Glu16 of the target, the formate dehydrogenase F4B subunit from Rhizobium, is an acidic residue on a helix that otherwise offers the binder mostly hydrophobic side chains: Ala8, Phe11, Leu12 and Val15. Beyond it lie the basic Arg19 and a second greasy patch formed by Pro27, Ile28, Ala31, Ile53 and Leu57. The binder is a nanobody. In its starting model, Leu31 in CDR1 sat on the first patch, Tyr100 and Leu101 in CDR3 covered the second, and Val103 and Thr104 met Glu16. Both chains are numbered sequentially as shown.

Target sequence: MSGHHHDAEAFLALVEQKRGQDTQRTPIQAAILTALELGIANDSRTFSRLLGISHALVLRELTALTERGDALHIVKRDERTLRTHYEPLAGAHPRTACINI

Starting nanobody: QVQLQESGGGLVQAGGSLRLSCTVSGRISILGAMGWFRQAAGKGREFVAAMTWSSGKTYHTDSVKGRFTISKDSAKNTMYLQMNSLKPEDTAVYYCAHQYLGVTVTDESNYDNWGQGTQVTVSS

Co-folded model of the target and the binder:
């Protein structure tokens, strides 16, 4: 694919920016969130294939992210494959204090 | 899963040369980076050299610049450290390391996989 090297550099720059916003995130955790925000992966198996990272390691990093509870939540987990689907937490931009019903 | 195996360590006289190899089992992502770290007896592990895998950009700590050269052979999935003009202070266990995402390659905490280490001893 044309521009493949540039796409990789752009992705890593976003990962580094994400890490600058929260220095306790590992590079893999920041990459999970970056891929989610870009819409290129929202499940553990797709992310694992995209980056060439073992599914077990991805699941470990997802568990750490969900235990913090401030970025994403688990939507569904396949019990046989452990493929885990996740979404951003609602209210990443808090609604104004004057929300009308 | 990435696994790493170093080779090429040994005993050499000051002024001599050695070439370390790190053979990688598993796939190295175009996003990844590989590095060399070393640990002298009684000291912490320190950065020596690294390269980003796809672009081939290289990084060297100041004390080894001009003496050590990091390189790769992508077909063999192998990284090398050519060490010239060796000094007794280069004596250490040398580790190769891999990170899935090539961010801040000088920071050992960013590396996900480590080899077992190979001893380099430089005698006067």

Structures and effects alike were computed, not measured; each effect rests on how a structure prediction model scored the interface. Each trial was compared with the parent sequence, meaning the best-ranked design up to that point.

### Trial 1: Asn110→Arg

Asn110, in CDR3, hydrogen-bonded to target Arg19 and lay against target Pro27. Binding was evaluated for Asn110→Arg, which was predicted to hurt binding, so the parent sequence was kept. The model did not place Arg110 reliably. Two positive charges, Arg110 and target Arg19, would probably repel each other.

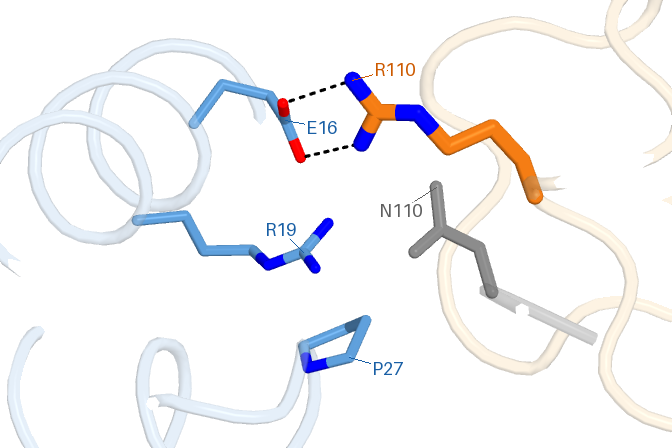
Asn110→Arg, with the old side chain in gray, the new one in orange and target residues Glu16, Arg19 and Pro27 in blue. Here and below, any dashes link polar atoms that lie close in one sampled model; only those that persist from model to model count as bonds in the text.

### Trial 2: Leu31→Tyr + Tyr100→Gln + Leu101→Trp + Val103→Ser

Leu31 touched target Ala8, Phe11, Leu12 and Leu51; Tyr100 touched Ile53 and Leu57; Leu101 touched Leu12, Pro27, Ile28 and Ala31; Val103 touched Glu16 and Pro27. The interface with the target after these four mutations was, by prediction, much less stable, and the parent sequence stood. None of the new side chains could be placed with confidence. Polar groups at formerly greasy contacts may have contributed, but the mutations were not separated.

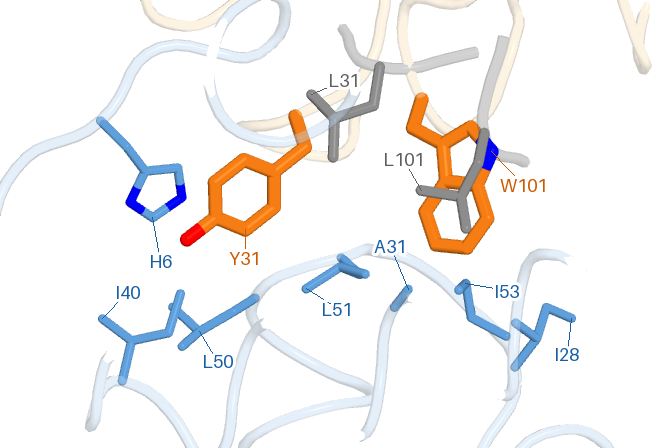
Leu101→Trp and Leu31→Tyr, shown with target residues His6, Ile28, Ala31, Ile40, Leu50, Leu51 and Ile53.

### Trial 3: Leu31→Lys + Tyr100→Ser + Leu101→Asp + Asn110→Leu

The same contacts of Leu31, Tyr100 and Leu101 were at stake, along with Asn110's hydrogen bond to target Arg19. The short version for this set: binding was predicted to be far worse, and the parent sequence was unchanged. Again no new contact could be assigned reliably. Charged Lys31 and Asp101 would be expected to sit poorly against hydrophobic target residues, though the share of each mutation is unknown.

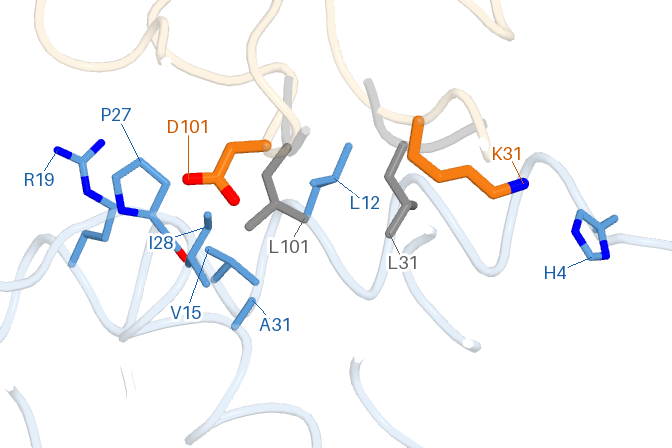
Leu101→Asp and Leu31→Lys, laid onto the earlier design's pose, with target residues His4, Leu12, Val15, Arg19, Pro27, Ile28 and Ala31.

### Trial 4: Ser29→Asn + Tyr100→Phe + Leu101→Trp + Gly102→Thr

Ser29 and Gly102 made only marginal contact, with target Leu51 and Leu12 respectively, while Tyr100 and Leu101 held their hydrophobic positions. Predicted engagement of the target by this variant waned severely, and the parent sequence remained in place. The model gave no dependable position for the four new residues. Trp101 is much larger than leucine and may not have fitted, but this trial could not isolate it.

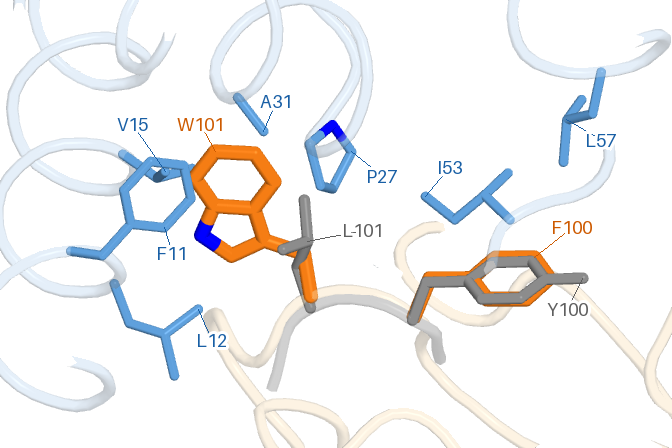
Leu101→Trp and Tyr100→Phe, laid onto the earlier design's pose, with target residues Phe11, Leu12, Val15, Pro27, Ala31, Ile53 and Leu57.

### Trial 5: Ser54→Gly

Ser54, in CDR2, only grazed target His5. For the Ser54→Gly variant, the predicted binding affinity improved, and the mutation was carried forward. The backbone of Gly54 now formed a hydrogen bond to target His5. With no side chain in the way, glycine may have let the loop's backbone come closer.

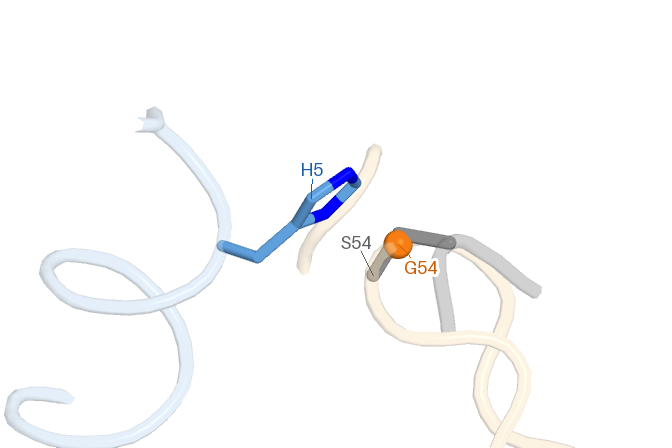
Ser54→Gly beside target residue His5.

### Trial 6: Thr104→Gly + Asp112→Tyr

Thr104 hydrogen-bonded to target Glu16 through both backbone and side chain; Asp112 lay at the edge of target Ile28. Binding was evaluated for the pair, which was predicted to help binding, and both mutations entered the parent sequence. Gly104 kept only slight contact with target Glu16 and Arg19, and Asn110 lost its hydrogen bond to Arg19. Tyr112, however, covered target Ile28 and Leu57 and hydrogen-bonded to Glu61, while Val103 reached Leu12. An aromatic ring probably suited that greasy surface better than a charged aspartate, although the pair was not split.

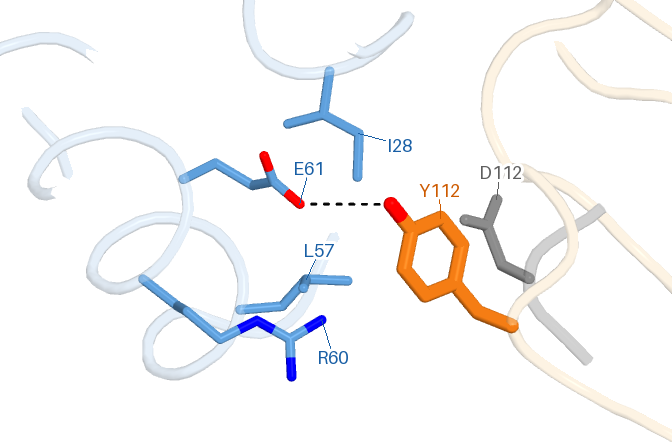
Asp112→Tyr with target residues Ile28, Leu57, Arg60 and Glu61.

### Trial 7: Ala33→Gly + Thr52→Arg

Neither Ala33 in CDR1 nor Thr52 in CDR2 had a steady target contact. The interface with the target after Ala33→Gly + Thr52→Arg was predicted to be more stable, and both mutations were kept. Arg52 formed salt bridges with target Glu9 and Glu16 and lay along Leu12; Gly33 still touched nothing. The backbone hydrogen bond from Gly54 to target His5, missing from the parent's latest model, was also present. Opposite charges are the likely reason, with Gly33's share unresolved.

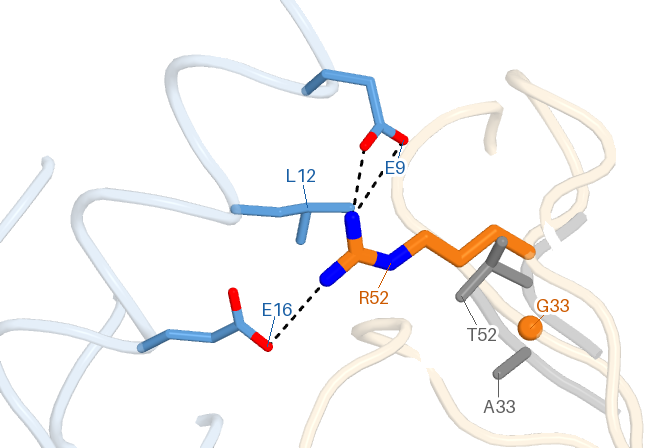
Thr52→Arg and Ala33→Gly with target residues Glu9, Leu12 and Glu16.

### Trial 8: Leu31→Phe + Tyr100→Lys

Leu31 touched target Ala8, Phe11, Leu12 and Leu51, and Tyr100 touched Gly52, Ile53 and Leu57. The short version for Leu31→Phe + Tyr100→Lys: predicted binding was worse, and the parent sequence held. Phe31 lost Leu12. Lys100 lay against target Ile28, Ile53 and Leu57, while Leu101 gained Ile53 but lost Ala31. Ser29 gained a side-chain hydrogen bond to the backbone of target Leu51. A lysine charge among hydrophobic residues may have outweighed these gains.

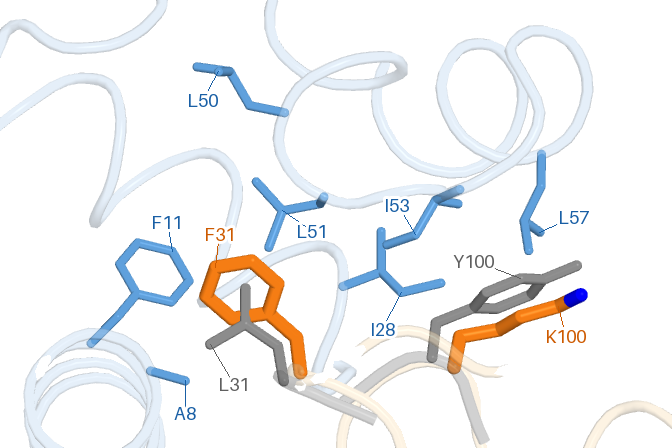
Leu31→Phe and Tyr100→Lys with target residues Ala8, Phe11, Ile28, Leu50, Leu51, Ile53 and Leu57.

### Trial 9: Leu31→Phe + Tyr100→Asp + Val103→His + Asn110→Trp

Leu31 and Tyr100 started from the contacts just described; Val103 touched target Leu12, Val15, Glu16 and Pro27, and Asn110 touched Pro27. Predicted engagement of the target by the variant waned sharply, leaving the parent sequence as it was. Asp100 kept only Ile53, and His103 exchanged Leu12 and Val15 for Arg19. Trp110 added Arg19 and Thr26, but Tyr112 lost both Ile28 and Leu57. Lost hydrophobic contact is a plausible cause, not assignable to one mutation.

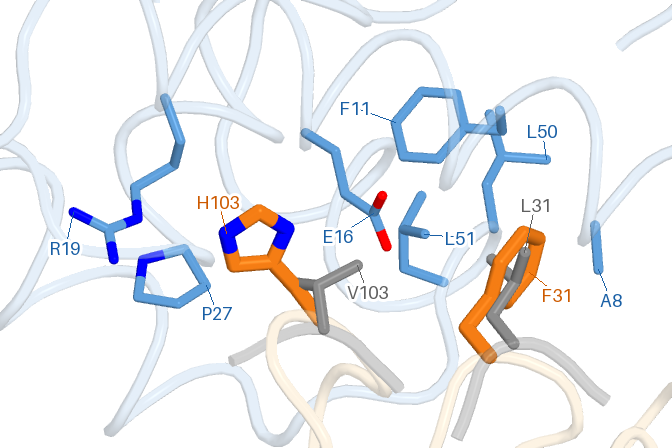
Leu31→Phe and Val103→His with target residues Ala8, Phe11, Glu16, Arg19, Pro27, Leu50 and Leu51.

### Trial 10: Ile30→Arg + Gly102→Phe

Ile30, in CDR1, rested on target His4 and Ala8; Gly102 made slight contact with Leu12. For this variant, the predicted binding affinity declined, and the parent sequence was retained. The Arg30 side chain hydrogen-bonded to the backbone of target Ile101, and Phe102 gained nothing notable. Meanwhile Arg52 lost its salt bridge with Glu16 and its packing against Glu9, and Gly54 lost its hydrogen bond to His5. Those losses may have cost more than Arg30 returned.

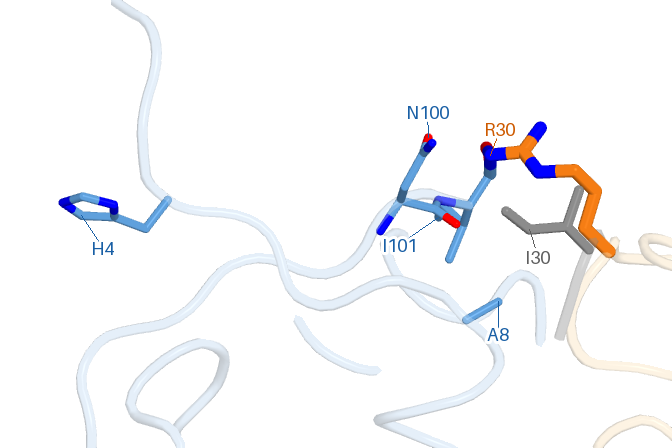
Ile30→Arg with target residues His4, Ala8, Asn100 and Ile101.

### Trial 11: Ile30→Pro

Ile30 again began against target His4 and Ala8. Binding was evaluated for Ile30→Pro alone, which was predicted neither to help nor to hurt binding; the parent sequence was not replaced. Pro30 retained only a light touch on Ala8. The isoleucine's contacts therefore seem to have contributed little.

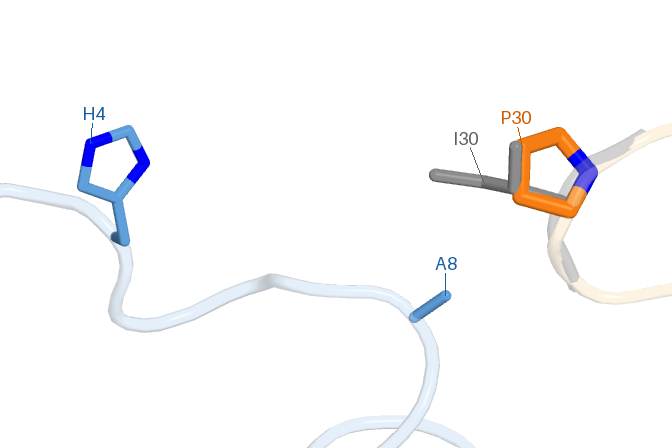
Ile30→Pro with target residues His4 and Ala8.

### Trial 12: Ile30→Pro + Gly32→Asn + Gln99→Met + Tyr112→Ile

Ile30 touched target His4 and Ala8, and Tyr112 touched Ile28 and Leu57 and hydrogen-bonded to Glu61. Gly32 and Gln99 had no steady target contact. The interface with the target after these four mutations was predicted to be more stable, and all four were carried forward. Yet Pro30 and Ile112 made only slight contact, Asn32 and Met99 made none that was steady, Leu31 lost Leu51, and Arg52 lost its packing on Glu9. Leu101 did gain Phe11. The contacts do not explain the improvement.

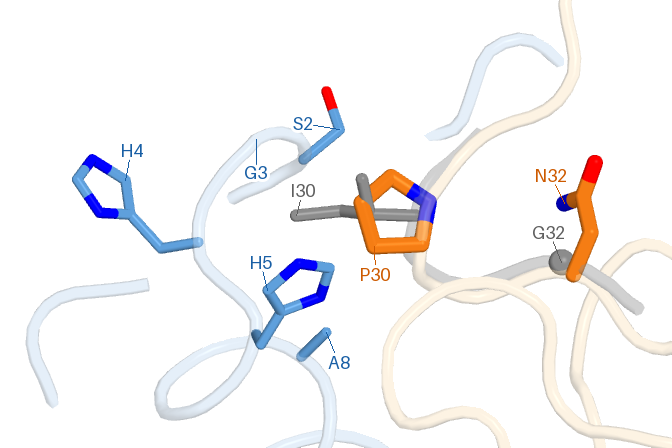
Ile30→Pro and Gly32→Asn with target residues Ser2, Gly3, His4, His5 and Ala8.

### Trial 13: Leu31→Tyr + Val103→Ser

Leu31 now touched target Ala8, Phe11 and Leu12, and Val103 touched Leu12, Val15, Glu16 and Pro27. The short version for Leu31→Tyr + Val103→Ser: predicted binding was worse, and the parent sequence stayed. Tyr31 reached Met1, Ala8, Phe11 and Leu51 but not Leu12. Ser103 hydrogen-bonded to Arg19 but lost Leu12 and Val15. The loss of greasy contact with Leu12 at both positions may be responsible.

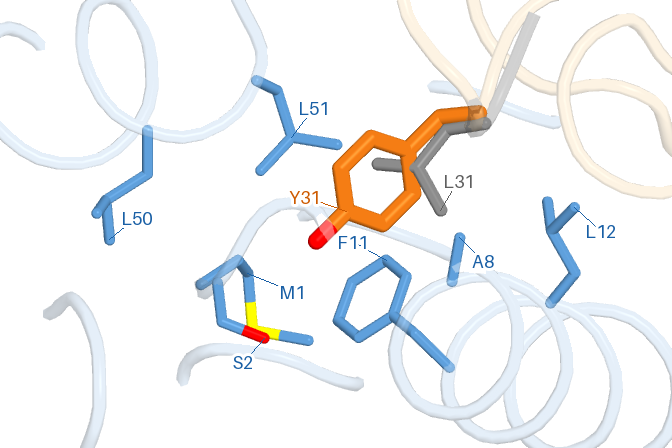
Leu31→Tyr with target residues Met1, Ser2, Ala8, Phe11, Leu12, Leu50 and Leu51.

### Trial 14: Leu31→Tyr + Gly102→Leu

Leu31 held the same three residues, and Gly102 lay at the margin of target Leu12. Predicted engagement of the target by the variant waned greatly, and the parent sequence was kept. Neither new side chain was placed reliably. Leu102 may have been too bulky for a spot held by glycine, but the two mutations were not tested apart.

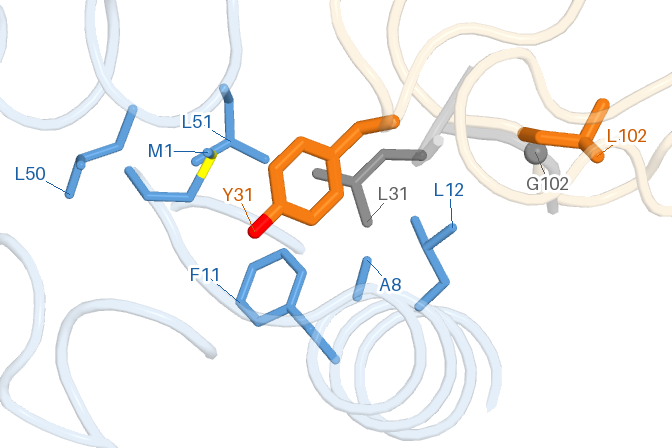
Leu31→Tyr and Gly102→Leu with target residues Met1, Ala8, Phe11, Leu12, Leu50 and Leu51.

### Trial 15: Arg52→Asn + Tyr100→Phe

Arg52 made salt bridges with target Glu9 and Glu16 and lay on Leu12; Tyr100 covered Ile53 and Leu57. For this variant, the predicted binding affinity declined steeply, and the parent sequence was unchanged. Asn52 only skimmed Leu12, and Ser55 lost its hydrogen bond to Glu9. Phe100 kept both of tyrosine's contacts. Uncharged asparagine cannot form the salt bridges, which is the likelier source of the loss.

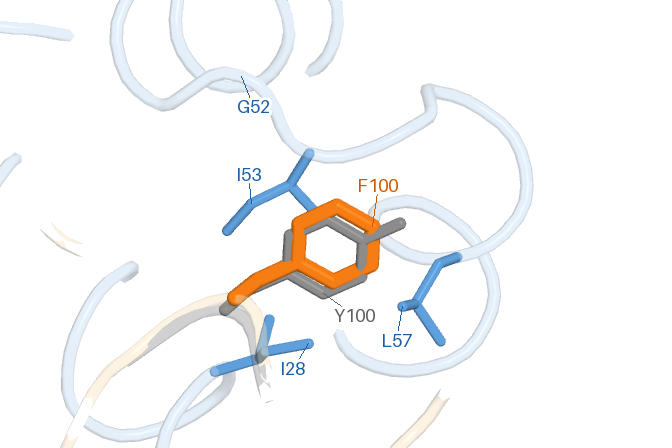
Tyr100→Phe with target residues Ile28, Gly52, Ile53 and Leu57.

### Trial 16: Tyr100→Val

Tyr100 again covered target Ile53 and Leu57. Binding was evaluated for Tyr100→Val alone, which was predicted to hurt binding, and tyrosine stayed in the parent sequence. Val100 touched Ile28 and Ile53 but lost Leu57, which Ile112 picked up instead. Leu101 lost Phe11 and Ala31. Valine is hydrophobic but smaller than tyrosine and lacks its ring, so it probably filled the site less well.

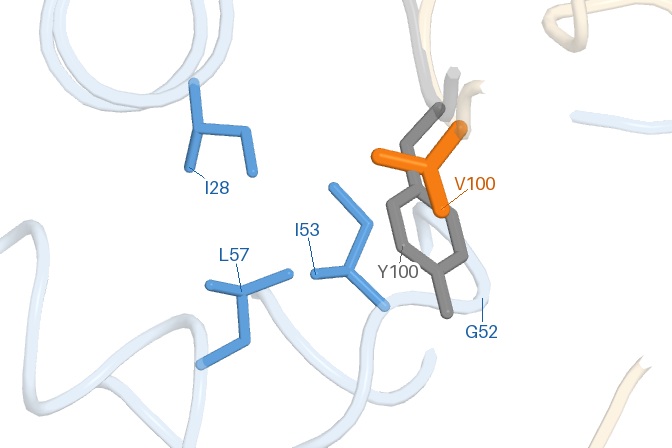
Tyr100→Val with target residues Ile28, Gly52, Ile53 and Leu57.

### Trial 17: Arg27→Gly + Arg52→Tyr + Ser55→Ile + Ile112→His

Arg27 had no steady target contact. Arg52 paired with target Glu9 and Glu16, Ser55 hydrogen-bonded to Glu9, and Ile112 brushed Leu57. The interface with the target after these mutations was predicted to be far less stable, and the parent sequence was retained. Tyr52 touched nothing steadily, and Ile55 stayed near Glu9 without the hydrogen bond. His112 gained Ile28 and Leu57, but Leu31 and Leu101 both lost Phe11. Loss of the positive charge facing two glutamates probably weighed heavily.

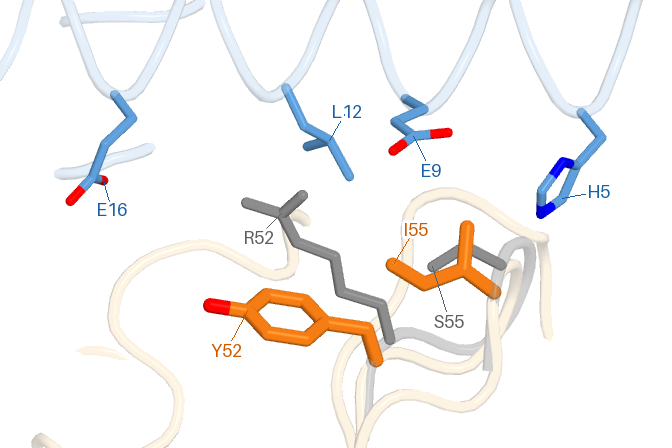
Ser55→Ile and Arg52→Tyr with target residues His5, Glu9, Leu12 and Glu16.

### Final design

The best-ranked design was the parent sequence set in trial 12. It was predicted to bind far better than the starting nanobody, though whether it binds in reality is unknown.

Final nanobody: QVQLQESGGGLVQAGGSLRLSCTVSGRISPLNGMGWFRQAAGKGREFVAAMRWGSGKTYHTDSVKGRFTISKDSAKNTMYLQMNSLKPEDTAVYYCAHMYLGVGVTDESNYINWGQGTQVTVSS

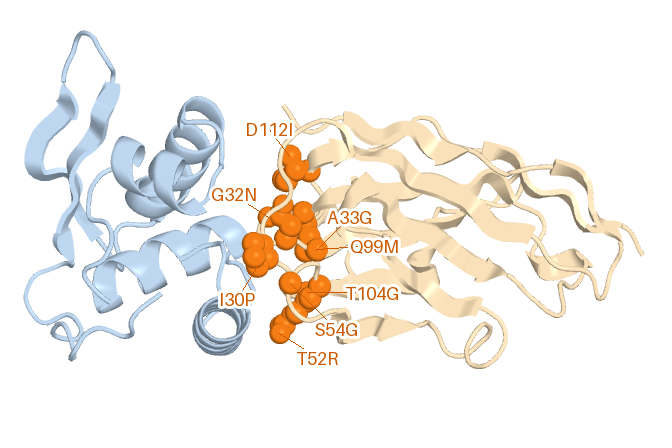
The whole final complex, with the target in pale blue, the binder in pale orange and the side chains that differ from the start as orange spheres.

### What this target wants from a binder

The predictions favor a hydrophobic core flanked by a positive charge. Leu31 is best left as leucine against target Ala8, Phe11 and Leu12: tyrosine, phenylalanine and lysine all appeared only in variants that ranked worse, though always alongside other mutations. Position 100 favors a large aromatic side chain over target Ile53 and Leu57. Valine alone was predicted to be worse, and phenylalanine kept the contacts but was never tested alone. Leu101 and Val103 likewise favor staying hydrophobic, with the same reservation about combined mutations.

Position 52 favors arginine, facing target Glu9 and Glu16; both replacements coincided with large predicted losses. Gly54 supports a backbone hydrogen bond to target His5, and Ser55 adds one to Glu9. At position 110, near target Arg19, the predictions speak against arginine.

Position 30 appears tolerant of proline, and position 112 remains unsettled, since its changes always came with others. The predictions also advise against charged side chains at positions 31, 100 and 101, and against bulk at position 102, although none of the replacements at 102 was isolated.